# A minibinder against a DUF192 domain-containing protein

The starting design is a 67-residue minibinder that rests its third helix, its strands and a connecting loop against a DUF192 domain-containing protein from Nitrospirota. Every structure and binding outcome here is computed, not measured.

Target sequence: MRRRFSTWLALSAVITGGLLADDIRVARAAGAEFASIQTPSGATIKAEIADTPLKRSVGLMYRDHLKKDHGMLFFFSQPQAWSFWMKNTKIALDLIWIDGKQRVTHIERNVPICTKSDDSCPQYRPHSDDAMYVLEIAGGTVDGYKIEKGSKLQFGQP

Starting binder: MEPIRLILSGSEKLSEEQISKLEKILKEQSSDEDFENVFAYDKRTGLEERVSREDLIDFVETMKEFL

In silico complex, binder last:
């Protein structure tokens, strides 16, 4: 088993110039992937995709705003009663658990922010072990989409 | 190469020291092919998954914003 010491990259940072901190932040924001979710009301939700462990761990933490037609759609590799919390989340959310057939199994409405930054924030989980996805949207908006337990949501797989 | 495990405790505010350790991993494993032995373990769920190099870059950039 061998690892070669990589010495070949030292040169490229000098030639291409520097990235400013502001430029880096803009580039990250522009790189988000989105899914379009068809709801029973006929309206769509534009949801950022969280399909890796690091994206899921960050979630919507530190966000100051979430547009009412935007959200985040969490993709999991296996069905479970996935637990969510509002740690470091600055906006109230509706949390929607969705099974592998894209049917809603559980909803937590108007989940309040948690002002604590440690592990003492309340956790929210569904009553069944079948969630493959979780959708987070702006708090108080789920009923306007006519989303309820048993609703079919339509979205593509990544 | 030994596996590297990133422990996700649900407390994602990172210190400068923790960020420096992650940046060292990225520097020492400079290609995607070398990055196969990095895993994230979520203590809340027990889930362990492979971490891509690009996801770790994005994570570090995000967490540096909140130092």
């Amino acid at each position: 088993m061998r690892r070669r010491f990589s010495t070949w990259l030292a040169l490229s940072a000098v030639i291409t110039g520097g990235l400013l901190a502001d430029d880096i932040r803009v580039a990250r924001a522009a790189g988000a992937e989105f899914a379009s979710i068809q709801t029973p009301s006929g309206a769509t939700i534009k949801a950022e995709i969280a399909d890796t462990p690091l994206k899921r761990s960050v979630g919507l933490m530190y966000r100051d705003h979430l547009k009412k037609d935007h959200g985040m759609l969490f993709f999991f590799s296996q069905p479970q009663a996935w637990s969510f919390w509002m740690k470091n989340t600055k906006i109230a959310l509706d949390l929607i658990w969705i099974d592998g057939k894209q049917r809603v199994t559980h909803i937590e409405r108007n989940v309040p922010i948690c002002t604590k930054s440690d592990d003492s924030c309340p956790q929210y989980r569904p009553h069944s072990d079948d969630a493959m996805y979780v959708l987070e949207i702006a708090g108080g908006t789920v009923d306007g989409y006519k989303i309820e337990k048993g609703s079919k949501l339509q979205f593509g797989q990544p | 190469m030994e596996p590297i495990r990133l422990i996700l405790s649900g407390s994602e505010k990172l210190s400068e020291e923790q960020i420096s350790k992650l940046e060292k991993i990225l520097k020492e494993q400079s290609s995607d092919e070398d990055f196969e032995n990095v895993f994230a373990y979520d203590k809340r769920t027990g889930l362990e998954e492979r971490v891509s190099r690009e996801d770790l870059i994005d994570f570090v950039e995000t967490m540096k914003e909140f130092l």

Binder Leu8, Val51, Leu56 and Phe59 gather around target Leu54, while binder Asp55 hydrogen-bonds to nearby Thr52. Binder Glu49 and Asp58 form salt bridges with target Arg56 and Arg28, respectively. Binder Arg44 lies against target Trp85, and binder Thr45 and Leu47 against target Trp82.

## Around target Thr52 and Lys87

With T45L+D55E, predicted binding is essentially unchanged, so the starting design remains the running best. Binder Leu45 covers target Trp82 as threonine did. Binder Glu55 keeps the hydrogen bond to target Thr52 and adds one to the Leu54 backbone, but the shifted pose brings no net benefit.

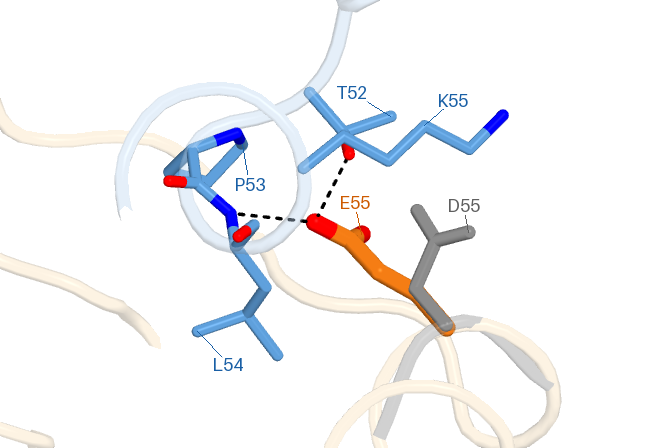
D55E near target Thr52 and Leu54, with the old binder overlaid on the new pose, the old side chain gray, the new orange and target residues blue. Only one of the repeated predictions is pictured each time, with dashes for its possible hydrogen bonds; the discussion ignores those that don't recur across predictions.

E12Q is computed to be favorable and becomes the running best. Binder Glu12 only grazed target Met61 and Tyr62, whereas glutamine settles against target Lys87. Removing the charge may let this loop sit differently.

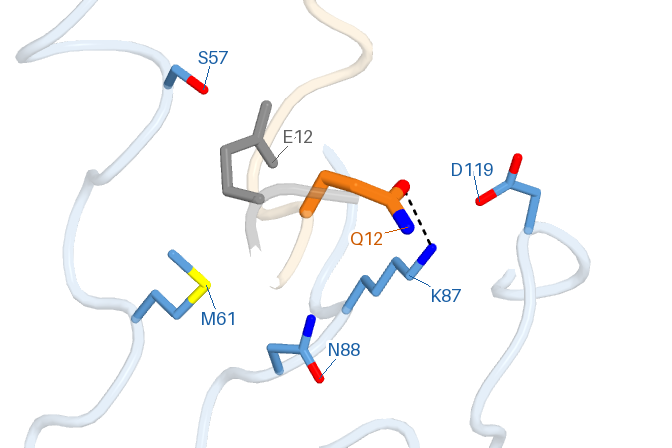
E12Q among target Ser57, Met61, Lys87 and Asn88.

When D55E is made alone on this background, computed binding goes down sharply. Like aspartate, glutamate hydrogen-bonds to target Thr52 and touches Leu54. The pose shifts, but the contacts do not explain the loss.

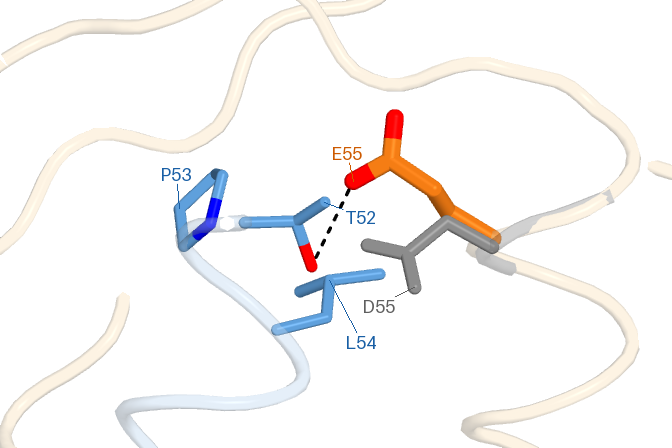
D55E beside target Thr52, Pro53 and Leu54, with the old binder overlaid on the new pose.

## The aromatic patch and neighboring helix

R44F makes predicted binding much weaker. Binder Arg44 was hydrogen-bonding to target Ser83 and Gln123 and leaning on Trp85. Phenylalanine cannot make those side-chain bonds, and in a different docking arrangement it meets target Arg56, Phe76, Trp82 and Phe84. That rearrangement may be the cost.

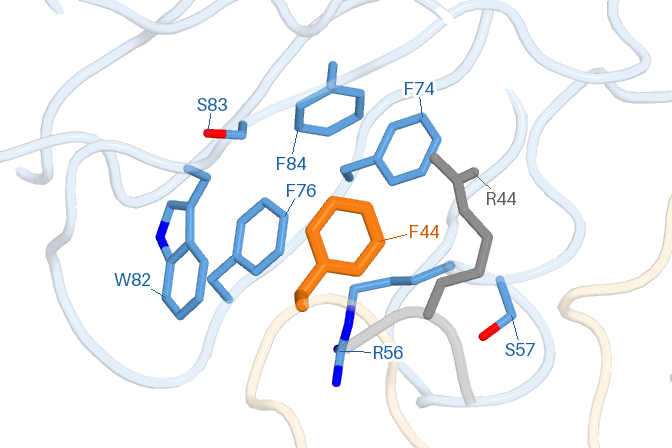
R44F with target Arg56, Phe76, Trp82 and Phe84, the old binder overlaid on the new pose.

D55K is expected to reduce affinity greatly. Aspartate bonded to target Thr52 at the start of a helix, where negative charge is generally welcome. Lysine probably suits that spot poorly, though the variant cannot be placed reliably enough to read its contacts.

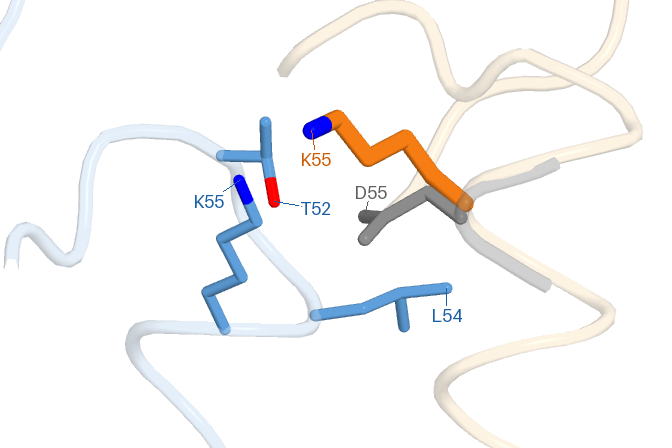
D55K near target Thr52, Leu54 and Lys55, with the variant overlaid on the earlier pose.

L47F+R50Q leaves computed binding about level and is not kept. Binder Phe47 touches target Gln78 and Trp82 just as leucine did, and binder position 50 still only brushes target Pro53. The larger ring appears tolerated without finding a new partner.

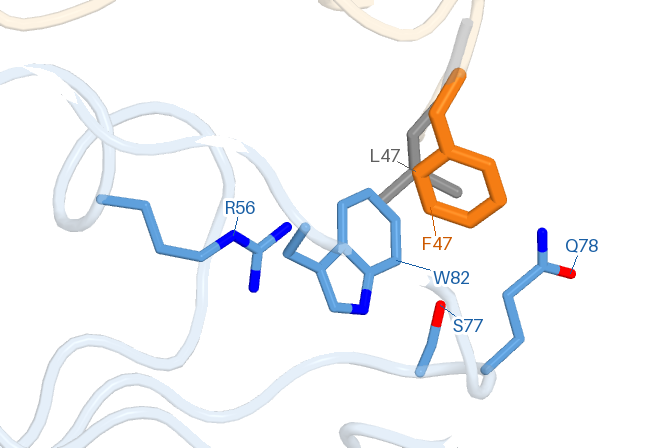
L47F beside target Gln78 and Trp82.

## The loop after the first strand, and the Leu54 contact

For S11V, predicted binding is far weaker. Binder Ser11 made backbone hydrogen bonds with target Ser57 and Asn88 and rested on Lys87. Valine retains only a glancing contact with Lys87, and the binder docks differently. Its branched side chain may disfavor the loop shape those bonds need.

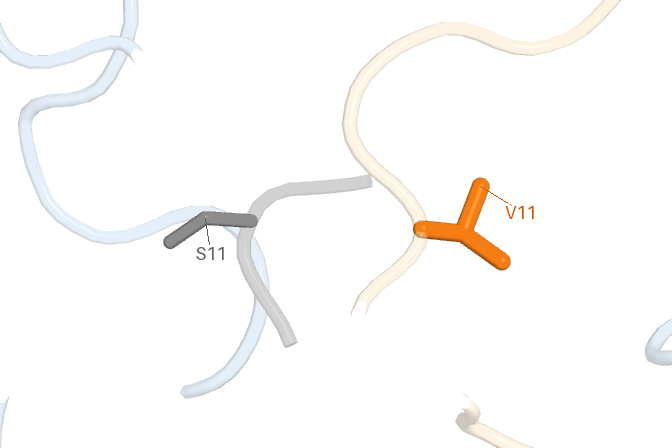
S11V, with the old binder overlaid on the new pose and no target residue close enough to draw.

Computed binding goes up with S9K+Q29L, and both edits join the running best. Binder Ser9 scarcely reached target Trp85, while lysine forms a salt bridge with target Asp119. Binder position 29 goes from no lasting contact to skimming target Arg4. The charge pair is a plausible contributor, but neither edit is tested alone.

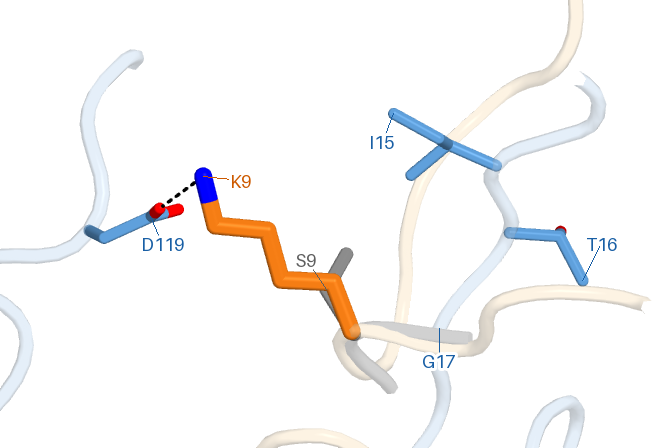
S9K with target Thr16 and Asp119, the old binder overlaid on the new pose.

D55Y+L56A is computed to be strongly unfavorable. Both original binder residues pressed against target Leu54, and the aspartate also bonded to Thr52. No dependable pose emerges, so the cause could be tyrosine's bulk, the lost charge, the smaller alanine or a combination.

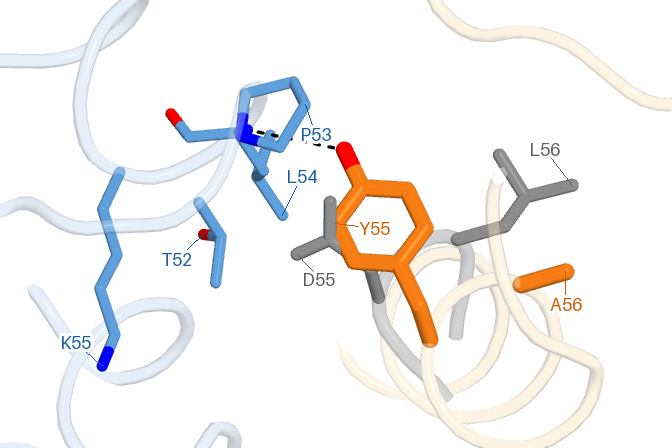
D55Y+L56A around target Thr52 and Leu54.

G10H sends computed binding steeply down. Histidine lies against target Trp85, which glycine hardly reached, and binder Ile7 gains a backbone bond with target Leu9. However, binder Lys9 loses its salt bridge and binder Ser11 leaves target Lys87, suggesting that a side chain here displaces more useful neighbors.

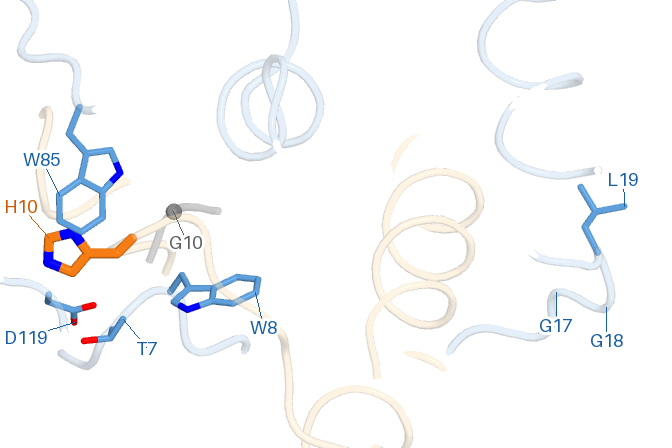
G10H with target Trp8, Leu19, Trp85 and Asp119.

A large reduction in affinity is expected from L14K. Binder Leu14 only grazed target Thr16, and lysine finds no stable partner. Meanwhile binder Lys9 loses target Asp119, and binder Ser11 loses target Lys87 and Asn88. The leucine may support this loop from within the binder.

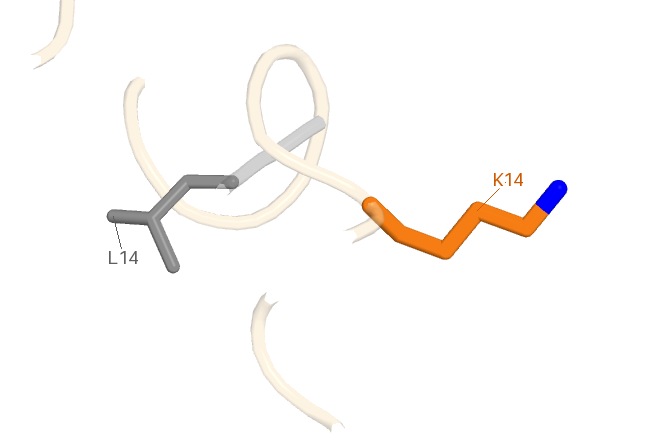
L14K, with the old binder overlaid on the new pose and no target residue within drawing range.

## The loop facing target Trp82 and Trp85

R44F, now made on the design carrying S9K+E12Q+Q29L, gives stronger predicted binding and becomes the running best. Phenylalanine gives up arginine's hydrogen bond to target Gln123 but stays against Trp85 and Gln123, adding Ser83 and Phe84. Earlier, the same edit came with a different pose and a heavy loss. The intervening S9K+Q29L may hold the binder where the ring can use this surface.

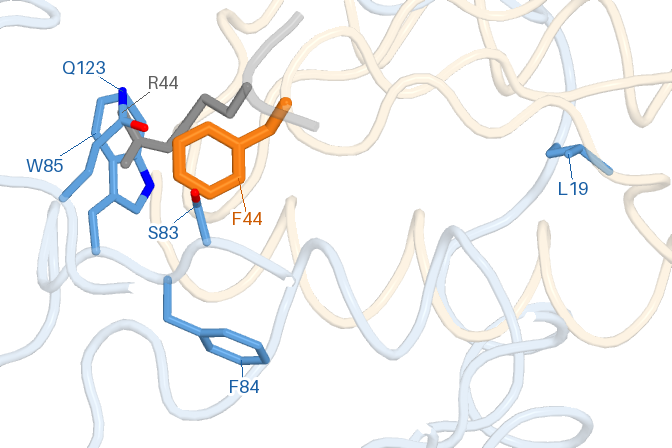
R44F against target Ser83, Phe84, Trp85 and Gln123.

T45F+M63Q is expected to enhance affinity and is carried forward. Binder Thr45 touched only target Trp82, whereas phenylalanine also reaches Arg56, Phe76 and Phe84, an aromatic and cationic setting that suits a ring. Binder position 63 loosens its contact with target Met61. Elsewhere, binder Ser11 and Glu49 gain hydrogen bonds to target Trp85 and Ser77, respectively. Filling the aromatic patch may help, though the two edits are never separated.

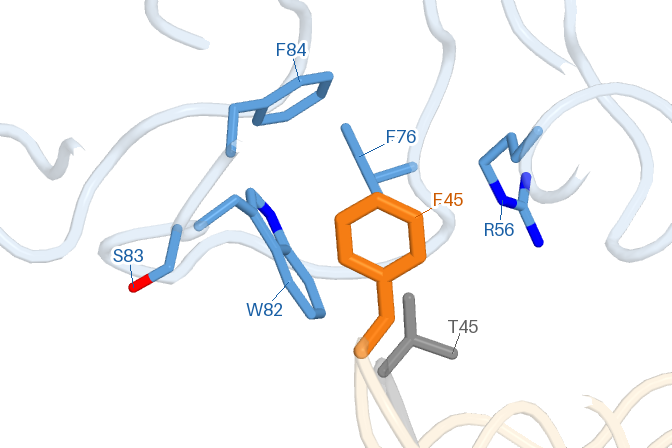
T45F among target Arg56, Phe76, Trp82 and Phe84.

## The binder's helices and second strand

E65S makes no appreciable difference to predicted binding, and the running best stands. Neither side chain holds a contact with the target from this spot on the binder's third helix, which fits the indifference.

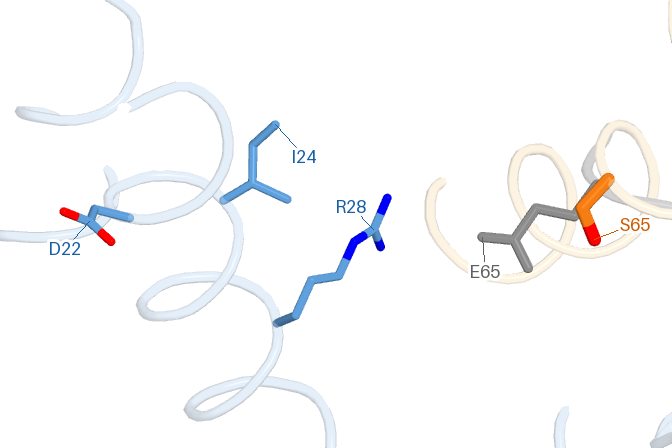
E65S with target Asp22, Ile24 and Arg28.

With L22Q+K64Q, computed binding falls a long way. Binder position 22 has no persistent target contact either way, and position 64 loses only a faint one with target Ala21. Yet binder Asp55 loses its bond to target Thr52. A polar residue replacing Leu22 might disturb the binder's own packing, but the pair leaves this unresolved.

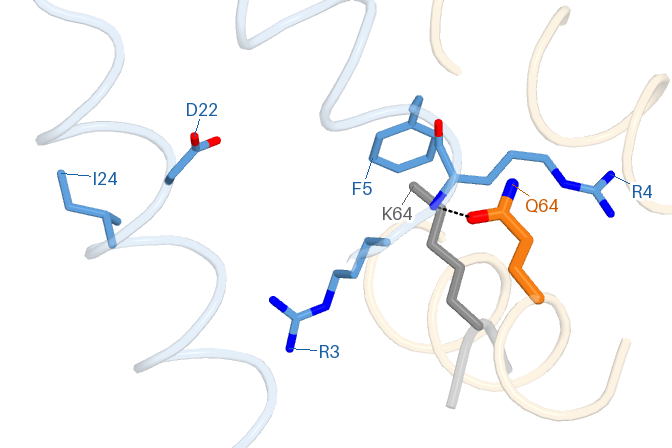
K64Q with target Arg4, Phe5, Asp22 and Ile24.

D42Y+K64L is computed to be highly unfavorable. Binder Asp42 lightly touched target Pro53 and Ser57, as binder Lys64 did target Ala21. These slight contacts do not explain the result, and the variant has no trustworthy pose to inspect.

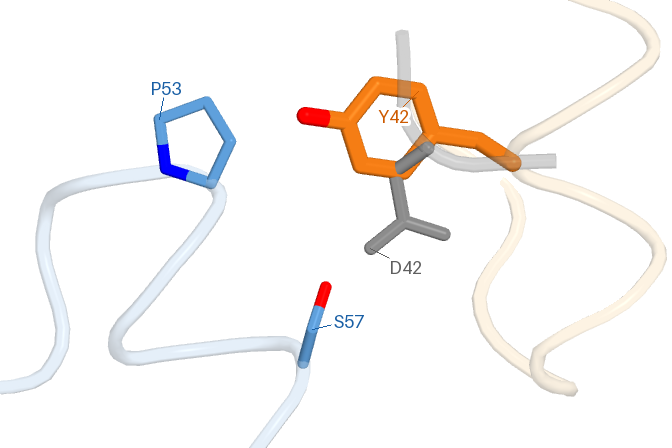
D42Y near target Pro53 and Ser57.

Predicted binding holds about steady with I25M, which is not kept. Neither residue engages the target from the binder's first helix, although in the shifted pose binder Asp55 slips off target Leu54.

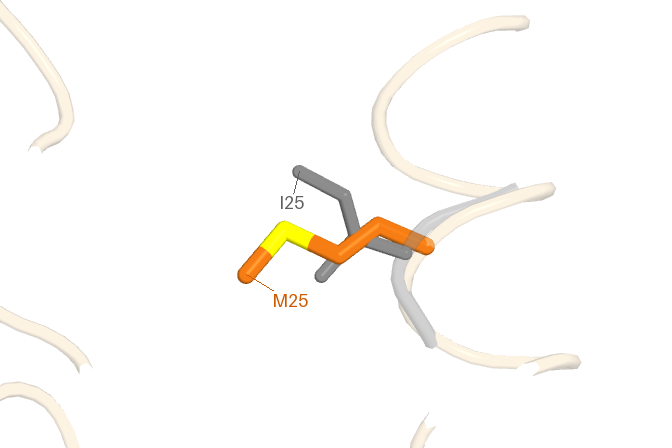
I25M, with the old binder overlaid on the new pose and no target residue near enough to show.

## The whole interface

The best design overall carries S9K+E12Q+Q29L+R44F+T45F+M63Q. Its predicted binding is much stronger than the starting design's, and its interface is modelled with confidence.

Final binder: MEPIRLILKGSQKLSEEQISKLEKILKELSSDEDFENVFAYDKFFGLEERVSREDLIDFVETQKEFL

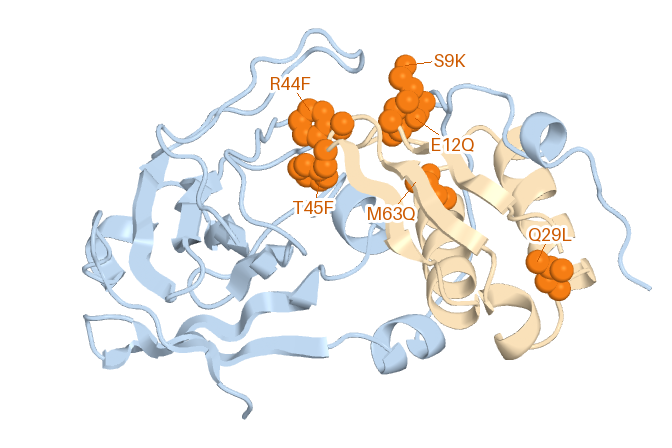
The final complex, with the target pale blue, the binder pale orange and side chains that differ from the start as orange spheres.

The predictions favor a hydrophobic cradle for target Pro53, Leu54 and Val58, built from binder Leu8, Ala40, Val51, Leu56, Phe59 and Phe66. At its edge, binder Glu49 pairs with target Arg56, and binder position 55 is best left as aspartate, bonded to target Thr52. On the target's aromatic patch they favor phenylalanines at binder positions 44 and 45, although the first helps only after S9K+Q29L and the second is seen only with M63Q.

In the binder loop after the first strand, the favored arrangement is Lys9, a small Gly10, a hydrogen-bonding Ser11, a neutral Gln12 and a hydrophobic Leu14, though the Lys9 salt bridge is not among the final model's contacts. The predictions argue against bulk at position 10, branching at 11, lysine at 14 and longer or positive side chains at 55. They also counsel care with binder Leu22, Asp42 and Lys64, where paired edits are costly despite little direct contact with the target.